# Minibinder design against a pyrroline-5-carboxylate reductase domain

A loop phenylalanine, surrounded by aliphatic side chains, marked this site on the target, a pyrroline-5-carboxylate reductase catalytic N-terminal domain-containing protein from Acetobacteraceae.

Target sequence: MLSARSLDEAQQQAAQLGSLASAGTPEQASAFGDVVVLAVPYRAIPALGKQLSGVVKGKILLDPSNFYPSRDGAIAATAAHDAAGITTQHYFPGARVVRGFNSIDMSVLRTEAHRRPPLLAVPIAGDDPSAVRAVADLVRAAGFDPVITGDLASSIAFQPGGPGFEVKTDATRLKAVLARK

Starting 68-residue minibinder: MSEEYREIAVAANPPGPEAARRIAERLRRALERGDYEEAARLARSLIILLAARRLKRIRLVFLMERRS

This is the structural model for those sequences.
Amino acid sequence: MLSARSLDEAQQQAAQLGSLASAGTPEQASAFGDVVVLAVPYRAIPALGKQLSGVVKGKILLDPSNFYPSRDGAIAATAAHDAAGITTQHYFPGARVVRGFNSIDMSVLRTEAHRRPPLLAVPIAGDDPSAVRAVADLVRAAGFDPVITGDLASSIAFQPGGPGFEVKTDATRLKAVLARK
Amino acid sequence: MSEEYREIAVAANPPGPEAARRIAERLRRALERGDYEEAARLARSLIILLAARRLKRIRLVFLMERRS
């Protein structure tokens, strides 16, 4: 069910994008961007993949989402088992998927960005080095220290249930947490 | 599926402060509804958007759900 408030919010955001973007279709938005952010509930990923995988081929696909079994249904079990990044990549063949920013809770927004060094670490993972570097630049610009865990499968370590999920520490300590397994 | 999952594109080359204010307003409303999963998604989107404003050369777009 779509509420009038949700439509109003969509129209308001489109009006504020200026001349470079508009409230276009998901296809138009994805074709425009260099980095496409999956800012959706995890359950939406299969349908978006069917709709958009061809349009985002070759693009950086930043996946900051987290699965929640009670909200996302069966795909949450798949993501927990296979790694959410691998599951997302399955639905977006040819995209350069990076897991990042998923391991930030809301308290971090107010208190930790640009804190006095050492900066709070944010883990990222992906199979494409240039895509991972681009997301690392975003992490640095956000006021955090990026920690590259490895290939996309390594993102299992910092998804819900992983030892690095929402661990609020610096890069040295985060790397130690992740190295124990 | 297109109407139910119609997404809002937010271009970040670099976005004006109004885009950040609108995401923050949606975040506040999500918290008022008790929709903490949506609130967390909006908070991460806000962080990413603000980071993109500091990088002049990245066209960053968000695929966001109209419905929660």

The binder's second helix lay against that phenylalanine, F101, and its second strand paired with the target strand around V35 and V37. All structures and binding outcomes here were computed, not measured. In each round, a script made changes to the template, the best binder so far.

## Round 1: I48F+R59Y

I48, in the second helix, touched target V37, L62, P64 and F101. Loop residue R59 touched target F32, formed a salt bridge with D34 and made backbone hydrogen bonds to D34 and V35. The pair was worth a look because it severely impaired predicted binding. No reliable pose emerged. Phenylalanine may have crowded the pocket, but tyrosine also removed a charge.

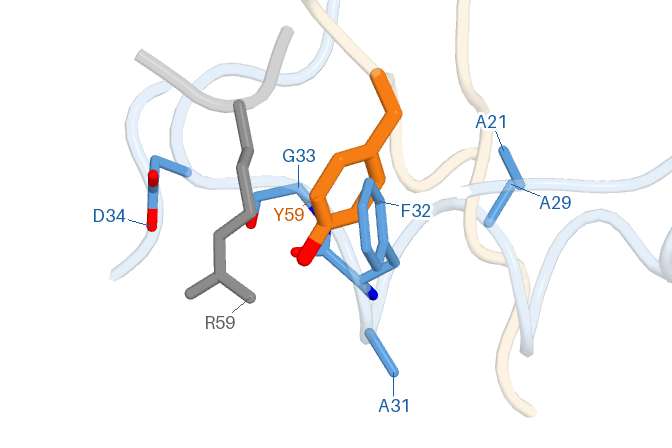
R59Y overlaid on the earlier pose, with the old side chain gray, the new one orange and target residues, including F32 and D34, blue. Each close-up shows one of several predicted models, with close polar atoms joined by dashes; the text goes by what most predictions agree on, which may be fewer bonds.

## Round 2: I8V+E37Q

I8, in the first strand, had no stable contact, while E37, in the second helix, touched target Y68 and paired with R71. The changes appeared inconsequential for predicted binding, and the template stayed. In a shifted pose, V8 reached target P26 and A29, and Q37 kept Y68. Both salt bridges to target R71 disappeared, perhaps offset by the new packing.

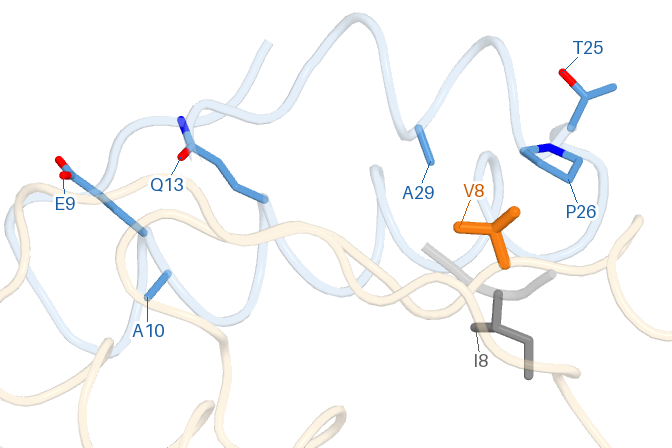
I8V with target T25, P26 and A29.

## Round 3: R33E+A51V

R33, in the first helix, made no lasting contact, while A51, in the second, nestled against target L138, A141 and A142. Benchmarked against the template, the variant ranked far lower for predicted binding. It could not be placed confidently. Valine was plausibly too bulky, although the charge reversal may have contributed.

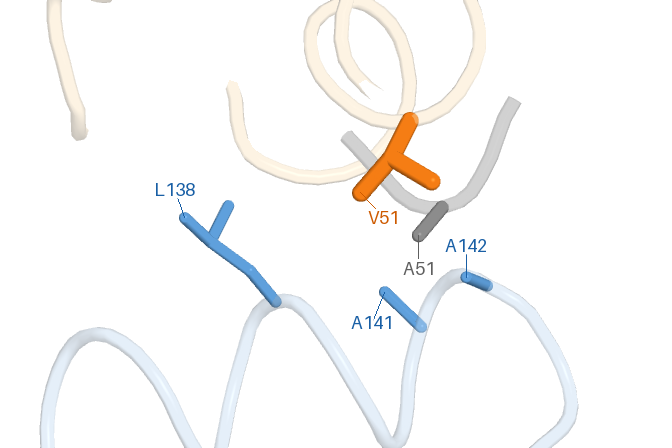
A51V with target L138, A141 and A142.

## Round 4: A52L+M64T

A52, in the second helix, grazed target L138, and M64, in the second strand, grazed target A39 and V40. Compared with the template, this binder showed a large loss of predicted affinity. Its placement was uncertain, so no contacts could explain the loss.

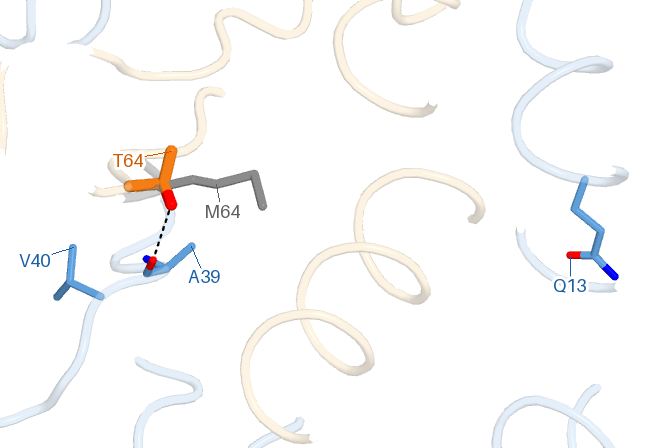
M64T with target Q13, A39 and V40.

## Round 5: I23T+R54S

I23, in the first helix, had no regular target partner. R54, in the second, lay against target A141 and hydrogen-bonded to its backbone. Predicted affinity diminished versus the template. S54 only brushed A141, and binder A51 lost target L138. Serine was probably too short for the hydrogen bond, though T23, still without contacts, may have disturbed the fold.

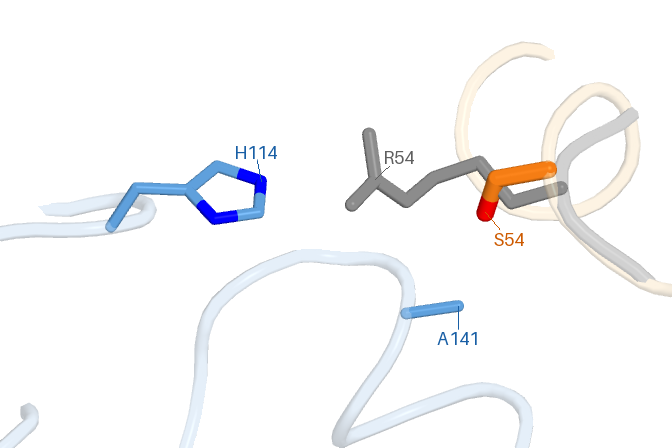
R54S with target H114 and A141.

## Round 6: A51I+R59K

A51 sat against target L138, A141 and A142, and R59 engaged target F32, D34 and V35. The pair was notable for sharply impairing modelled binding. No dependable pose was found. As in round 3, crowding at binder position 51 was a reasonable inference, though neither round isolated it.

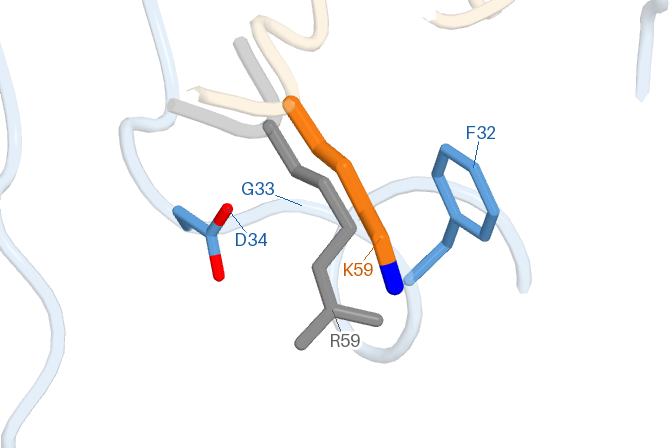
R59K with target F32, G33 and D34.

## Round 7: A9D+I47T

A9, in the first strand, touched target A29, and I47, in the second helix, touched target F101 and L109. The changes appeared beneficial to predicted binding, and the variant became the template. The pose moved: D9 had no stable contact, binder V10 took over target A29, and T47 kept only L109. The binder may have seated better, but the contacts did not clearly explain the gain.

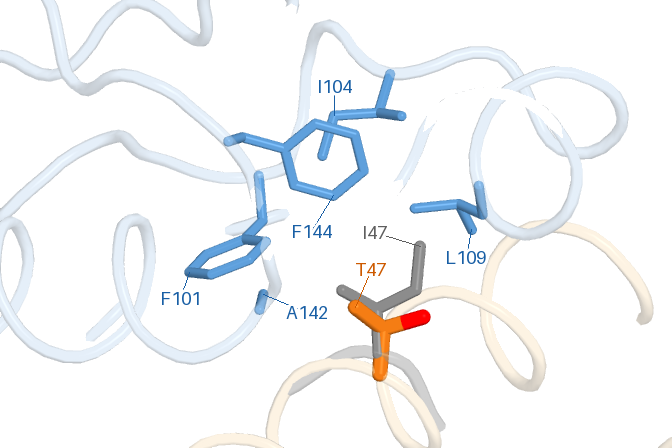
I47T with target F101, I104 and L109.

## Round 8: D35Y+I58M

Both positions lay in loops, D35 skimming target R71 and I58 resting on target V35 and L138. Against the template, the variant ranked about equally for predicted binding and was not kept. Y35 had no steady partner, while M58 held both contacts and added target A134. Neither original side chain seemed essential.

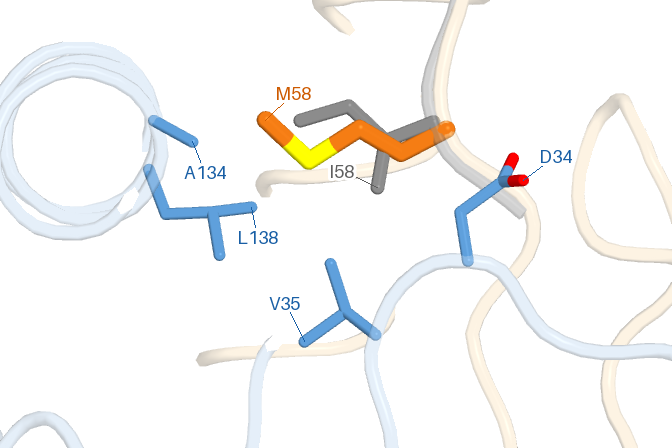
I58M with target V35, A134 and L138.

## Round 9: E37D+R41H

E37 touched target Y68 and paired with R71. R41, a helical turn away, lay on target V40 and P41, near the like charge of R71. Relative to the template, the variant lost predicted affinity. In a shifted pose, D37 scarcely reached its partners and H41 kept only V40, suggesting that the shorter side chains together lacked reach.

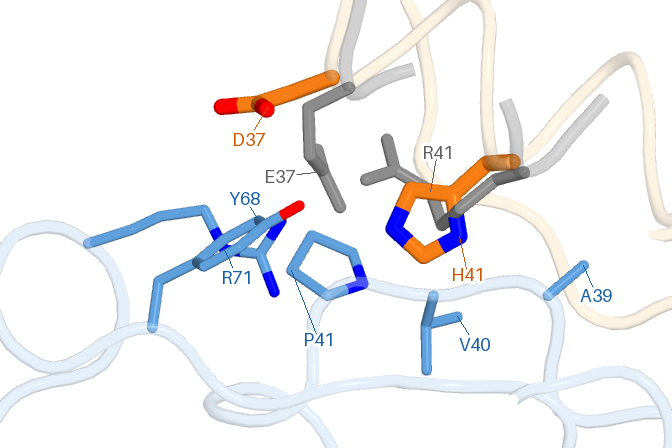
E37D+R41H with target V40, P41, Y68 and R71.

## Round 10: M1L+I58R

Terminal M1 had no stable contact, and I58 rested on target V35 and L138. Predicted affinity improved, making this the new template. L1 stayed free and R58 only grazed target D34, which lost its salt bridge to binder R59. However, binder R57 gained target V35, and binder L60 gained V37 and L138. Repacking around the loop may explain the gain, though neither change was tested alone.

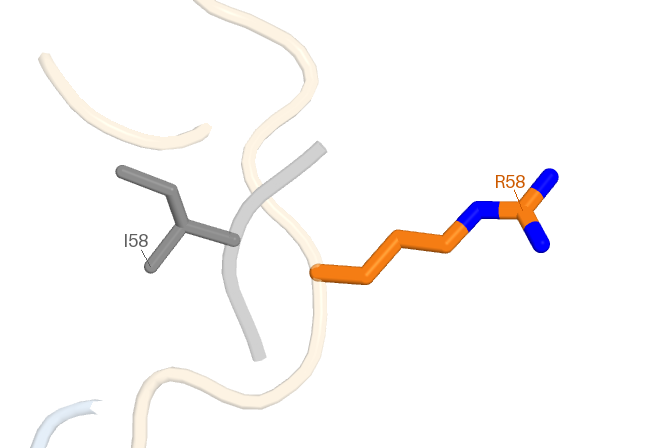
I58R, with the old binder overlaid on the new pose.

## Round 11: A40D+A52L

These second-helix alanines lightly touched target M106 and L138, respectively. The pair merited attention because it greatly impaired predicted binding. D40 hydrogen-bonded to the M106 backbone and L52 pressed against L138, but the pose shifted, separating binder I48 from target P64 and binder A51 from L138. Added bulk may have displaced the helix, consistent with round 4.

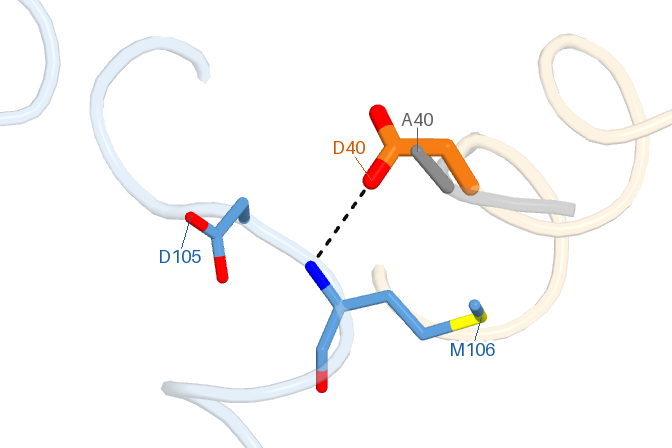
A40D with target D105 and M106.

## Round 12: E37D+R44K

E37 engaged target Y68 and R71. R44, in the same helix, touched target N102 and hydrogen-bonded to the P64 backbone. The changes appeared neutral for predicted binding and were not kept. In a shifted pose, D37 retained the salt bridge, and K44 bonded to the backbones of target P64, F101 and N102. Either cation seemed to suit these carbonyls.

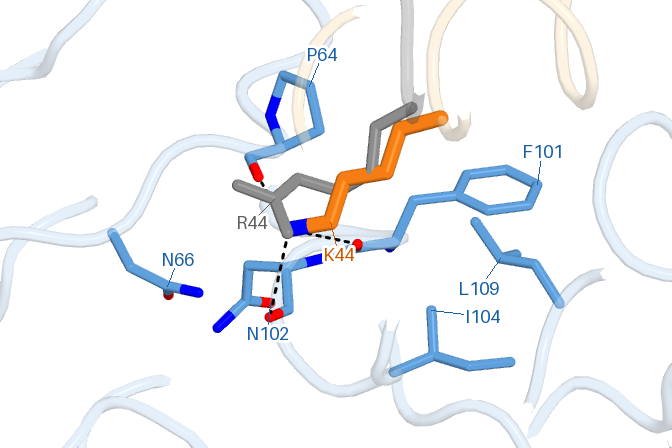
R44K with target P64, F101 and N102.

## Round 13: Y5I+R66M

Of these loop residues, Y5 lay against target A47, L48 and Q51, while R66 had no lasting contact. Benchmarked against the template, the variant ranked about level for predicted binding and was set aside. Neither new residue held a contact, suggesting that the tyrosine's packing was dispensable.

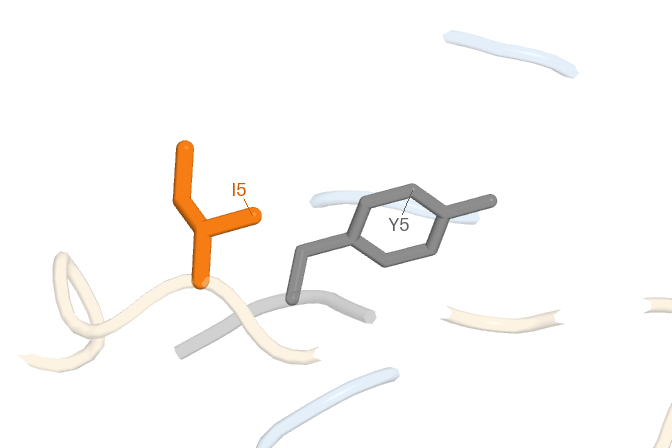
Y5I, with the old binder overlaid on the new pose.

## Round 14: D9P+R66K

Neither strand residue D9 nor loop residue R66 consistently touched the target. Compared with the template, the variant showed a loss of predicted affinity. The replacements also lacked contacts, but the pose moved, and binder R59 and V61 lost target G33. Proline, lacking a backbone amide hydrogen, may have distorted the first strand.

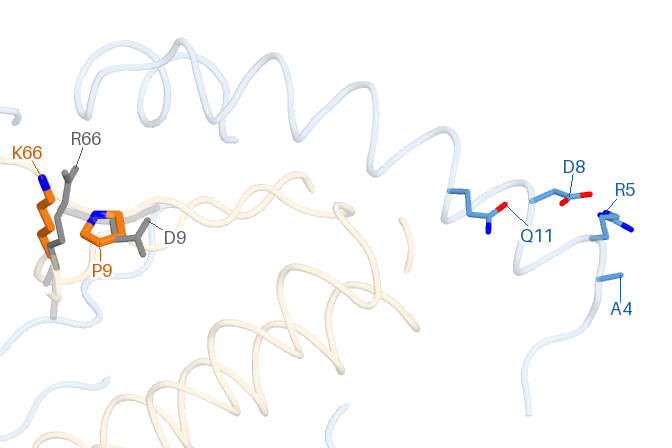
D9P+R66K with target A4, R5, D8 and Q11.

## Round 15: E37D+I48V

E37 engaged target Y68 and R71, and I48 sat among target V37, L62, P64 and F101. Predicted affinity fell below the template's. In a shifted pose, D37 kept its salt bridge, while V48 retained only L62 and F101. Because E37D had been tolerated in round 12, an underfilled pocket was the likelier cause.

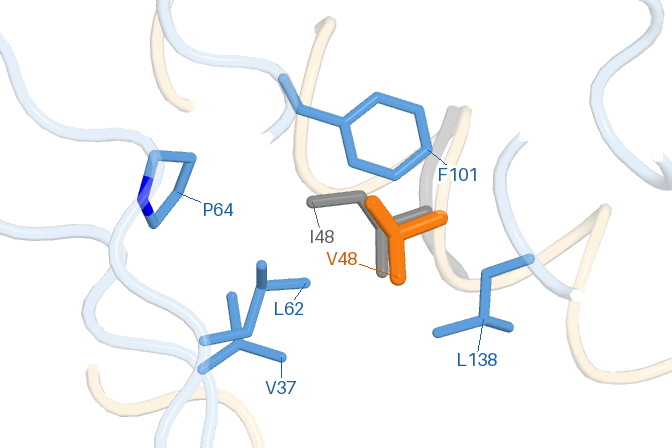
I48V with target V37, L62, P64 and F101.

## The best design and what the predictions favored

The round 10 design, carrying M1L+A9D+I47T+I58R, was best overall. It had a confidently modelled interface and ranked far above the start for predicted binding.

Final sequence: LSEEYREIDVAANPPGPEAARRIAERLRRALERGDYEEAARLARSLTILLAARRLKRRRLVFLMERRS

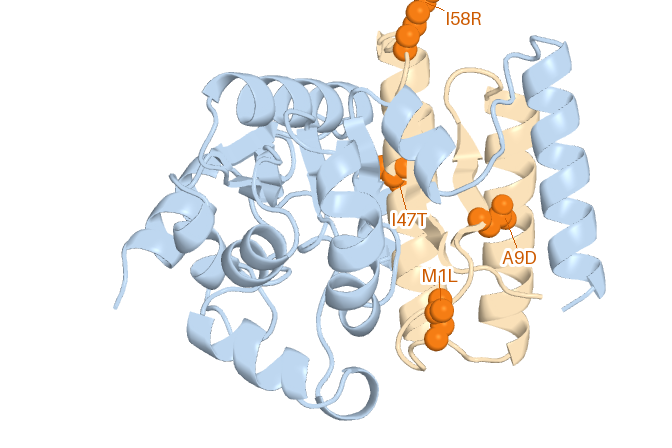
The final complex, with the target pale blue, the binder pale orange and changed side chains as orange spheres.

The predictions favored a closely fitted hydrophobic helix face: isoleucine at binder position 48 against target V37, L62, P64 and F101, and alanines at 51 and 52 beside target L138. Alongside it, binder R59, V61 and L63 paired with the target backbone from D34 to A39, though the last two were never varied.

Around this core, the favored binder had an acid at 37 facing target R71 (glutamine was tolerated), arginine or lysine at 44 for backbone carbonyls, and long arginines at 41 and 54. Binder positions 5, 35, 47 and 58 accepted quite different side chains. Because changes came in pairs, the things to avoid remained inferences: added bulk at 51 or 52, a larger or smaller residue at 48, shorter ones at 41 or 54, replacing A40 or R59, and proline in the first strand.